Researcher: The starting design is a 66-residue minibinder against the Mce-associated membrane protein from Nocardia, possibly just one domain of it.

The target sequence is MTRHTIRRPDARAVGRITVTAAALTTLLTTSCGDPEPGPEPGGCTAAAFPAPFTDVDPCSAEAVLTAATAAVFSYRPAEQTDQRAAFRTARLLMDPGFATRTEPAAMVWAPITGALWQQWTTSGTTVTATARVTGDDHPADTATTSARVLTVTARPSDGGTPLHFTVYTHATRPNPAAGWQLSGLEVPS

The binder starts as MKKPLSSLKDNTRFAVHQFQEYIKKYGNGKTLEEDWKEFIEYLGGDPDDEDLKELYKEVEKYLKSQ

How does it sit?

Modeller: The binder has three helices but no reliable placement on the target. All the structures and binding effects we discuss are computational predictions, not measurements.

Researcher: Each candidate is compared with the best design so far, the template. Does the N11D/H17W variant outperform it?

Modeller: No, it is predicted to underperform. Both mutations are in the binder's first helix, one adding a negative charge and the other a large aromatic ring. Neither design settles into a dependable pose, so contacts can't explain the decline, and the two effects can't be separated.

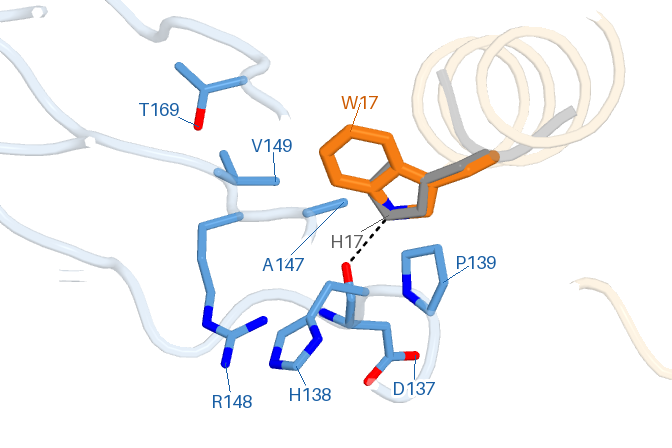
H17W near target D137, H138 and P139, with the old binder laid onto the new pose; in close-ups the old side chain is gray, the new one orange and the target's residues blue. In every panel, a dashed line is a polar contact in that particular model; some don't hold up in repeat predictions, and the text doesn't count them.

Researcher: Is L52I likely to be harmful to binding?

Modeller: No, it is predicted to be neutral. This keeps a hydrophobic side chain of the same size in the third helix and only moves its branch point. The placement stays uncertain, and the starting design remains the template.

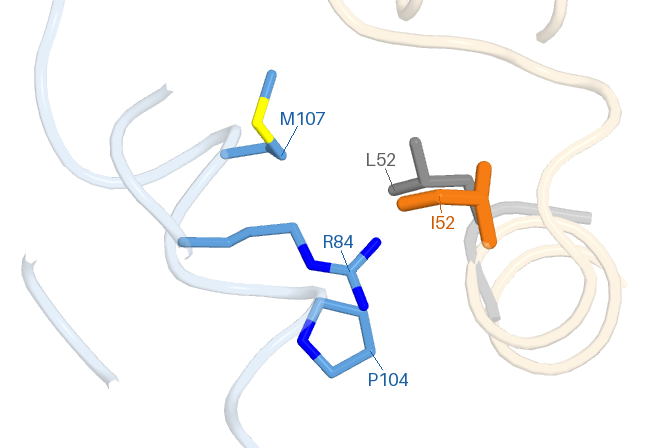
L52I with target R84, P104 and M107.

Researcher: How would you characterise the effect of D51T, next door?

Modeller: Neutral, with computed binding about the same. Threonine removes a negative charge, but without a trustworthy pose before or after, this says little about what the position could do in a settled interface.

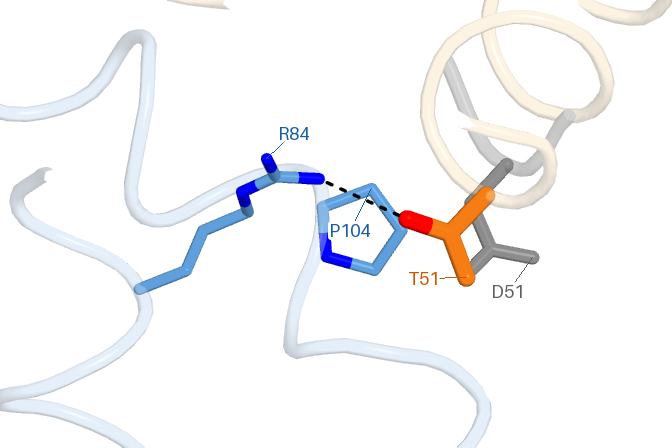
D51T with target R84 and P104.

Researcher: What would you anticipate from D10S/L55M?

Modeller: A large predicted improvement, and this becomes the template. The binder now has a defined pose. Its S10, in the first helix, rests against target E186, while M55, in the third, packs against target P104, A105 and V108. Serine may avoid repulsion from the glutamate, and flexible methionine may mould to that nonpolar patch, though this candidate alone can't divide the credit.

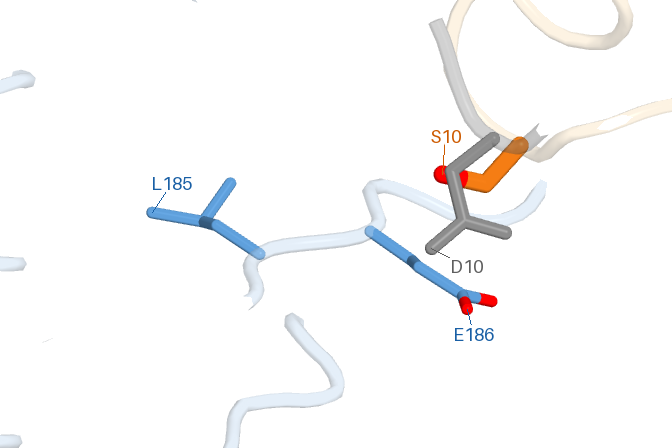
D10S with target L185 and E186.

Researcher: Does the reversal M55L, with S10 kept, outperform the new template?

Modeller: No, it underperforms in the prediction. Methionine's packing on target P104, A105 and V108 gives way to an uncertain pose again. So M55 matters, and S10 alone is not enough to settle the binder. Leucine is also hydrophobic, but its shorter, branched shape probably fits this surface less well.

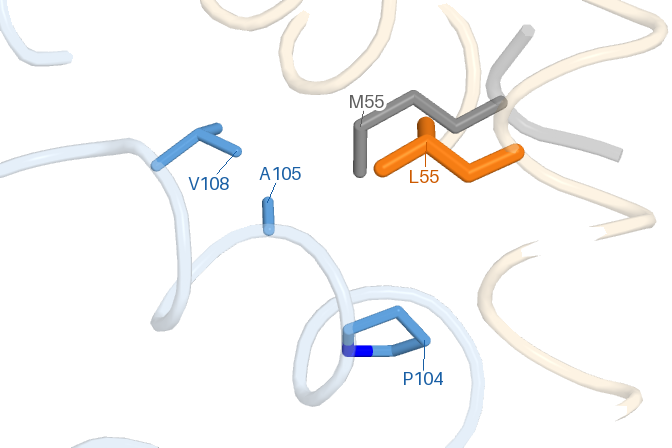
M55L with target P104, A105 and V108.

Researcher: Is Y42L, in the second helix, likely to be harmful?

Modeller: Yes, the prediction is that it harms binding. Like tyrosine, leucine lies against target T113 and makes a backbone-to-backbone hydrogen bond with target G114. Elsewhere, binder F14 leaves target V108 and picks up L185 and E186, and binder N11 gains a hydrogen bond to the target's R101 backbone. The aromatic ring may help hold the first helix in position, but the local contacts don't explain the loss.

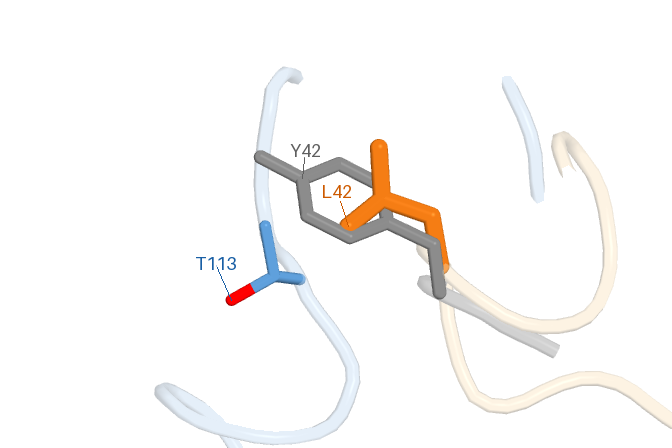
Y42L with target T113.

Researcher: Characterise the effect of D51W.

Modeller: Strongly unfavourable for predicted binding. In this template, binder D51 forms a salt bridge with target R84 and packs against P104. With tryptophan, the whole pose becomes uncertain. Losing the charge pair and adding bulk could both contribute. Threonine also removed that charge, but from a design with no established pose to lose.

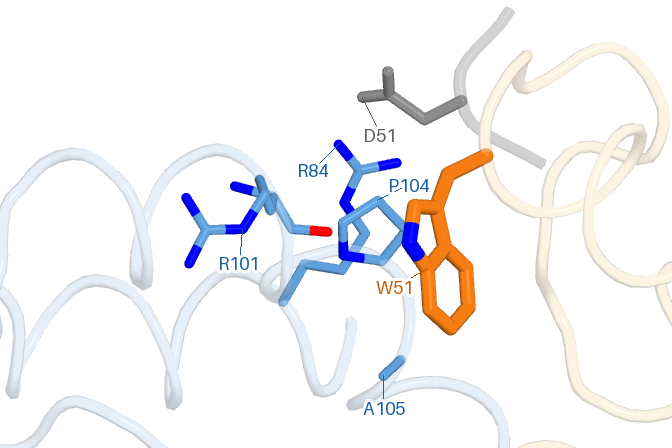
D51W with target R84, R101, P104 and A105.

Researcher: What outcome would you anticipate for S10D/F14Y?

Modeller: Essentially no change in computed binding. Binder D10 still touches target E186, now putting two negative charges close together. Y14 keeps phenylalanine's packing against target V108, W109, V187, P188 and S189, and adds a hydrogen bond to the W109 backbone. A gain might offset a penalty, or both might be minor. The template keeps S10 and F14.

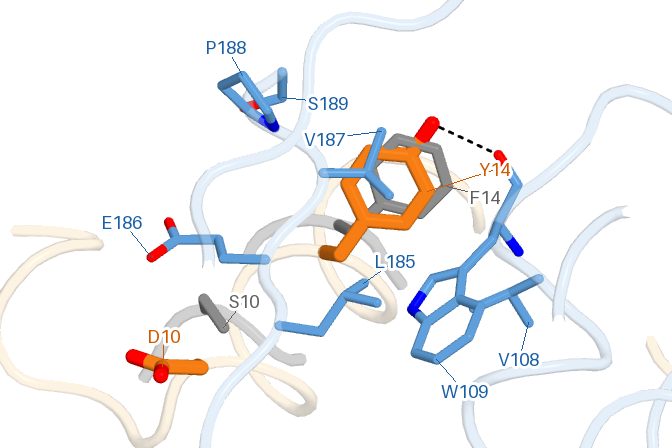
S10D/F14Y with target V108, W109, E186, V187, P188 and S189.

Researcher: Does Q18R outperform the template?

Modeller: Yes, it is predicted to, and it is carried forward. Glutamine, in the first helix, only grazes target V108, W109 and P111. Arginine hydrogen-bonds to the backbone of target V108 and A110, where a helix gives way to a loop. Carbonyl oxygens are often exposed at the end of a helix, which would suit a long, positively charged donor.

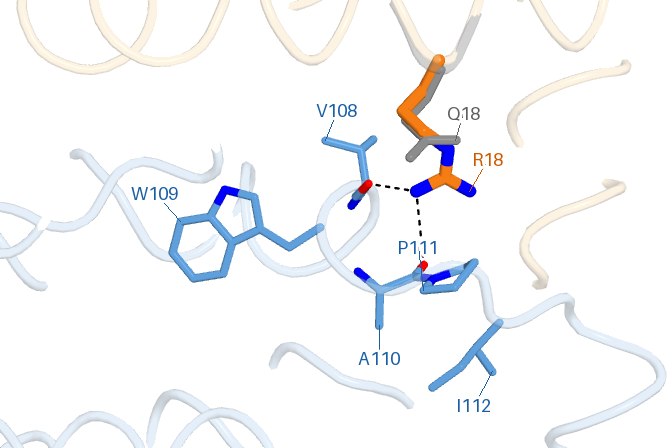
Q18R with target V108, W109, A110, P111 and I112.

Researcher: Is L43Y likely to harm binding?

Modeller: No, it is likely neutral by the prediction. Tyrosine keeps this second-helix position against target M107 and V108 but loses leucine's backbone hydrogen bond with target G114. Meanwhile binder R18 gains packing on target V108, and binder L52 on target P104, which may compensate. L43 stays in the template.

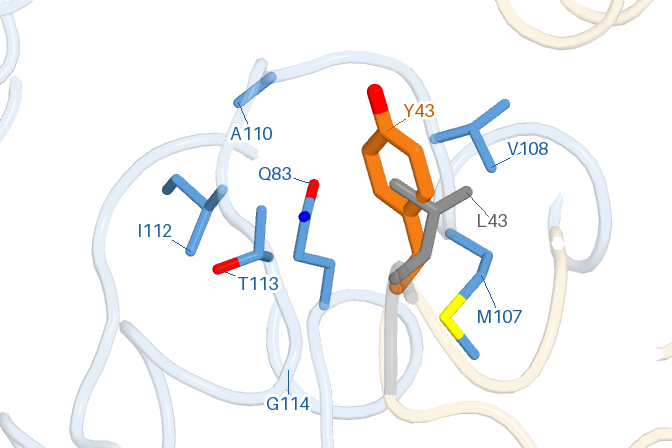
L43Y with target M107, V108, T113 and G114.

Researcher: And how would you characterise F39I/L43Y?

Modeller: Very unfavourable, with predicted binding dropping sharply. Binder F39, also in the second helix, packs against target V108, whereas isoleucine finds no lasting contact. Y43 touches V108 but no longer M107, and the G114 bond is again missing. R18 and L52 make the same gains as before. Since L43Y alone is neutral, this points to F39I, at least alongside tyrosine. Isoleucine probably lacks the ring's reach.

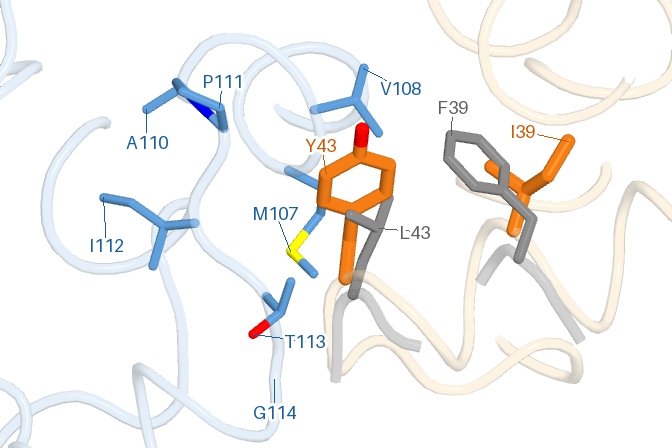
F39I/L43Y with target M107, V108, T113 and G114.

Researcher: What would you anticipate if the binder carried R18M?

Modeller: A decline in predicted binding. Methionine packs against target V108, but its side chain can't donate arginine's hydrogen bonds to the V108 and A110 backbone. Binder F14 also trades its contact with target V108 for one with E186. Taken with glutamine, this suggests that position 18 needs both reach and hydrogen-bond donors.

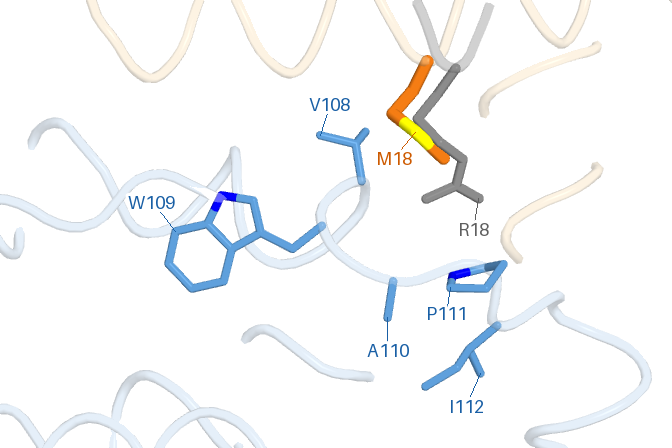
R18M with target V108, W109, A110 and P111.

Researcher: Does K3S/F39L outperform the template?

Modeller: No, it is computed to underperform. Position 3, in the binder's opening loop, has no persistent target contact as either lysine or serine. Leucine at 39 loses the packing on target V108, just as isoleucine does. That fits a need for the longer aromatic side chain, although a contribution from K3S can't be excluded.

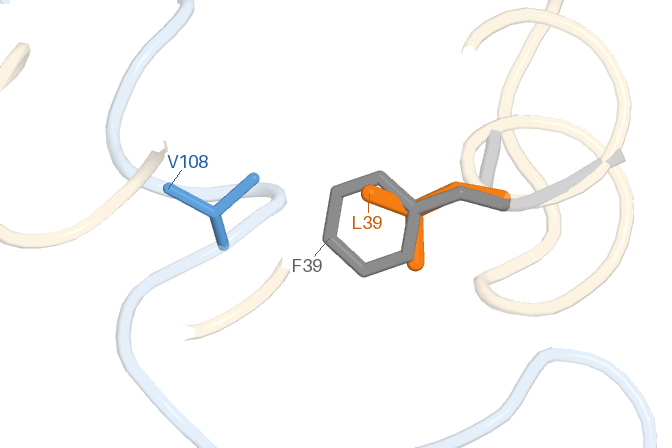
F39L with target V108.

Researcher: Is S10N/Y42L likely to be harmful?

Modeller: Yes, severely so in the prediction. Binder S10 only brushes target E186 in this template, and asparagine brushes L185 and E186. L42 again preserves the contacts with target T113 and G114. Binder N11 even gains packing on target T102, and binder D51 on target R84, so the contacts don't account for the drop. Y42L is unfavourable alone, but on an earlier template, which leaves asparagine's share uncertain.

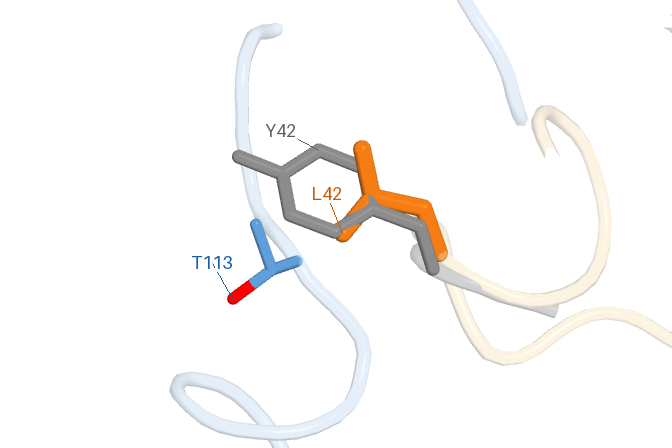
Y42L with target T113.

Researcher: Characterise the effect of S7D.

Modeller: Favourable. Predicted binding improves, and this becomes the template. Serine, early in the first helix, has no stable target contact, while aspartate lightly touches target F98, R101 and the strand from S183 to E186. The clearer changes are nearby: binder S10 gains a hydrogen bond to target E186, and binder N11 one to the target's L185 backbone. Aspartate often stabilises the start of a helix and may be drawn towards R101, so it could help by positioning its neighbours.

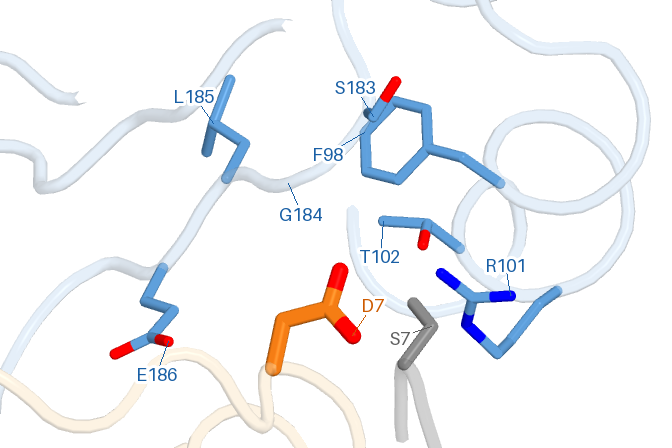
S7D near target F98, R101 and S183 to E186, with the old binder laid onto the new pose.

Researcher: What would you anticipate from K3V?

Modeller: A steep decline in predicted binding. In this template, binder K3 lies against target Y168. Valine loses that contact and the pose shifts. Binder N11 gives up its hydrogen bonds to target W109 and the L185 backbone, bonding to the R101 backbone instead, and binder R13 forms a salt bridge with target E186. Those new contacts apparently don't compensate. Lysine's long chain may now anchor the loop, a role it doesn't show in the template used for K3S/F39L.

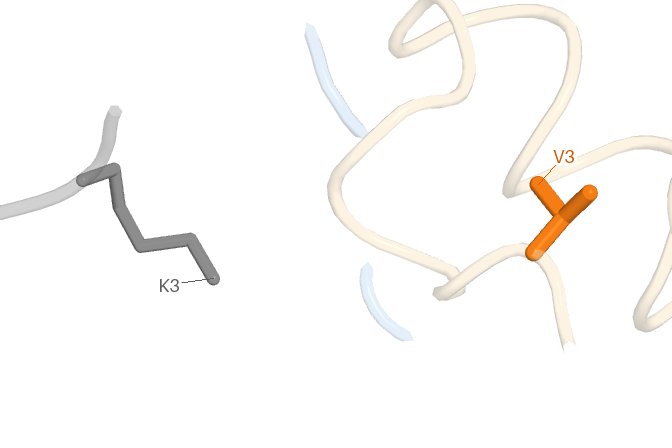
K3V with the old binder laid onto the new pose and no target residue close enough to be drawn.

Researcher: Does A15M outperform the template?

Modeller: No, the prediction has it underperforming. Alanine, in the first helix, just skims target V108, and methionine packs against it, so the added contact doesn't explain the result. Binder F14, R18 and F39 already gather around that valine, and a larger side chain may crowd them.

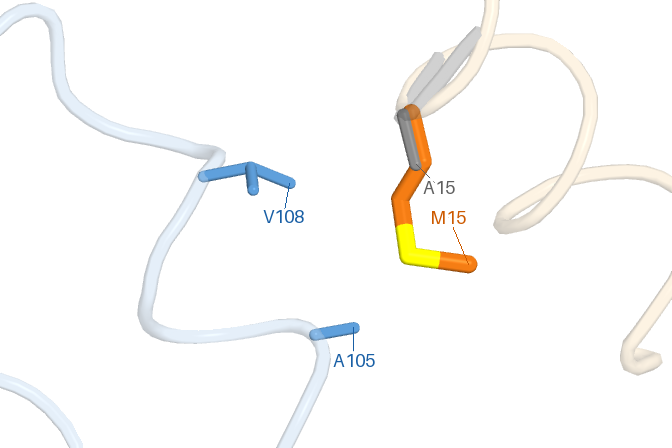
A15M with target A105 and V108.

Researcher: Is D49L likely to be harmful?

Modeller: No, it is expected to be neutral. Binder D49, in the loop before the third helix, has a salt bridge with target R84, which leucine reduces to a glancing contact. Binder M55 gains packing on target A105. Binder D51 also pairs with R84, which may make D49's charge dispensable. The template is unchanged.

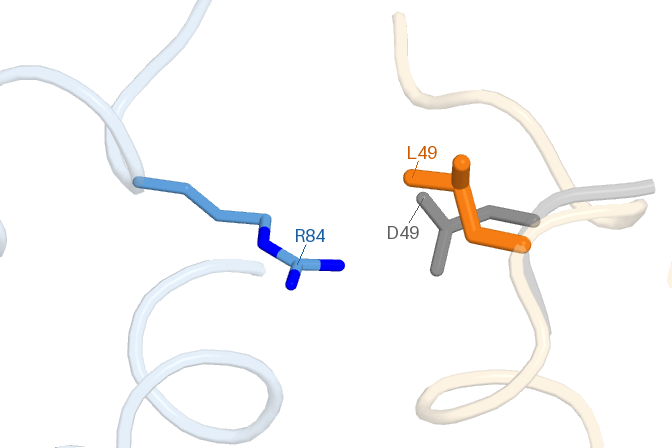
D49L with target R84.

Researcher: Which design comes out best overall?

Modeller: The one carrying S7D/D10S/Q18R/L55M. It is predicted to bind far better than the start, with a confidently modelled interface.

Its sequence is MKKPLSDLKSNTRFAVHRFQEYIKKYGNGKTLEEDWKEFIEYLGGDPDDEDLKEMYKEVEKYLKSQ

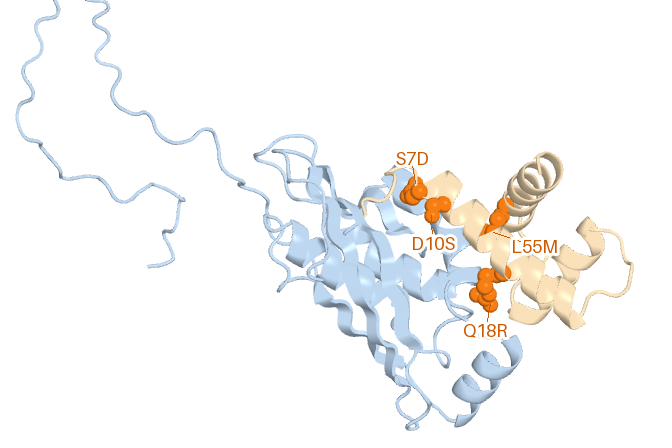
The whole final complex, with the target pale blue, the binder pale orange and the side chains that differ from the start as orange spheres.

Researcher: What does this target want from a binder?

Modeller: The predictions favour well-fitted hydrophobic packing on the target's surface from P104 to W109. In the binder, that means flexible methionine at 55 against P104, phenylalanine at 39 reaching V108, and an aromatic ring at 14 spanning V108, W109 and V187 to S189. Tyrosine at 42 and leucine at 43 hold the binder against the target's loop, both making backbone hydrogen bonds with G114.

Around that packing, they favour polar contacts: arginine at 18 for the target's V108 and A110 backbone, aspartate at 51 for R84, and serine at 10 and asparagine at 11 for E186, W109 and the L185 backbone. Aspartate at 7 seems to support those last contacts indirectly, and lysine at 3 supplies the reach to target Y168. Positions 43 and 49 tolerate the substitutions tried, when made alone.

The predictions argue against bulk at 15 or 51, a nonpolar side chain at 18, and shorter, branched replacements at 3, 39, 42 or 55, even where those keep the hydrophobic character.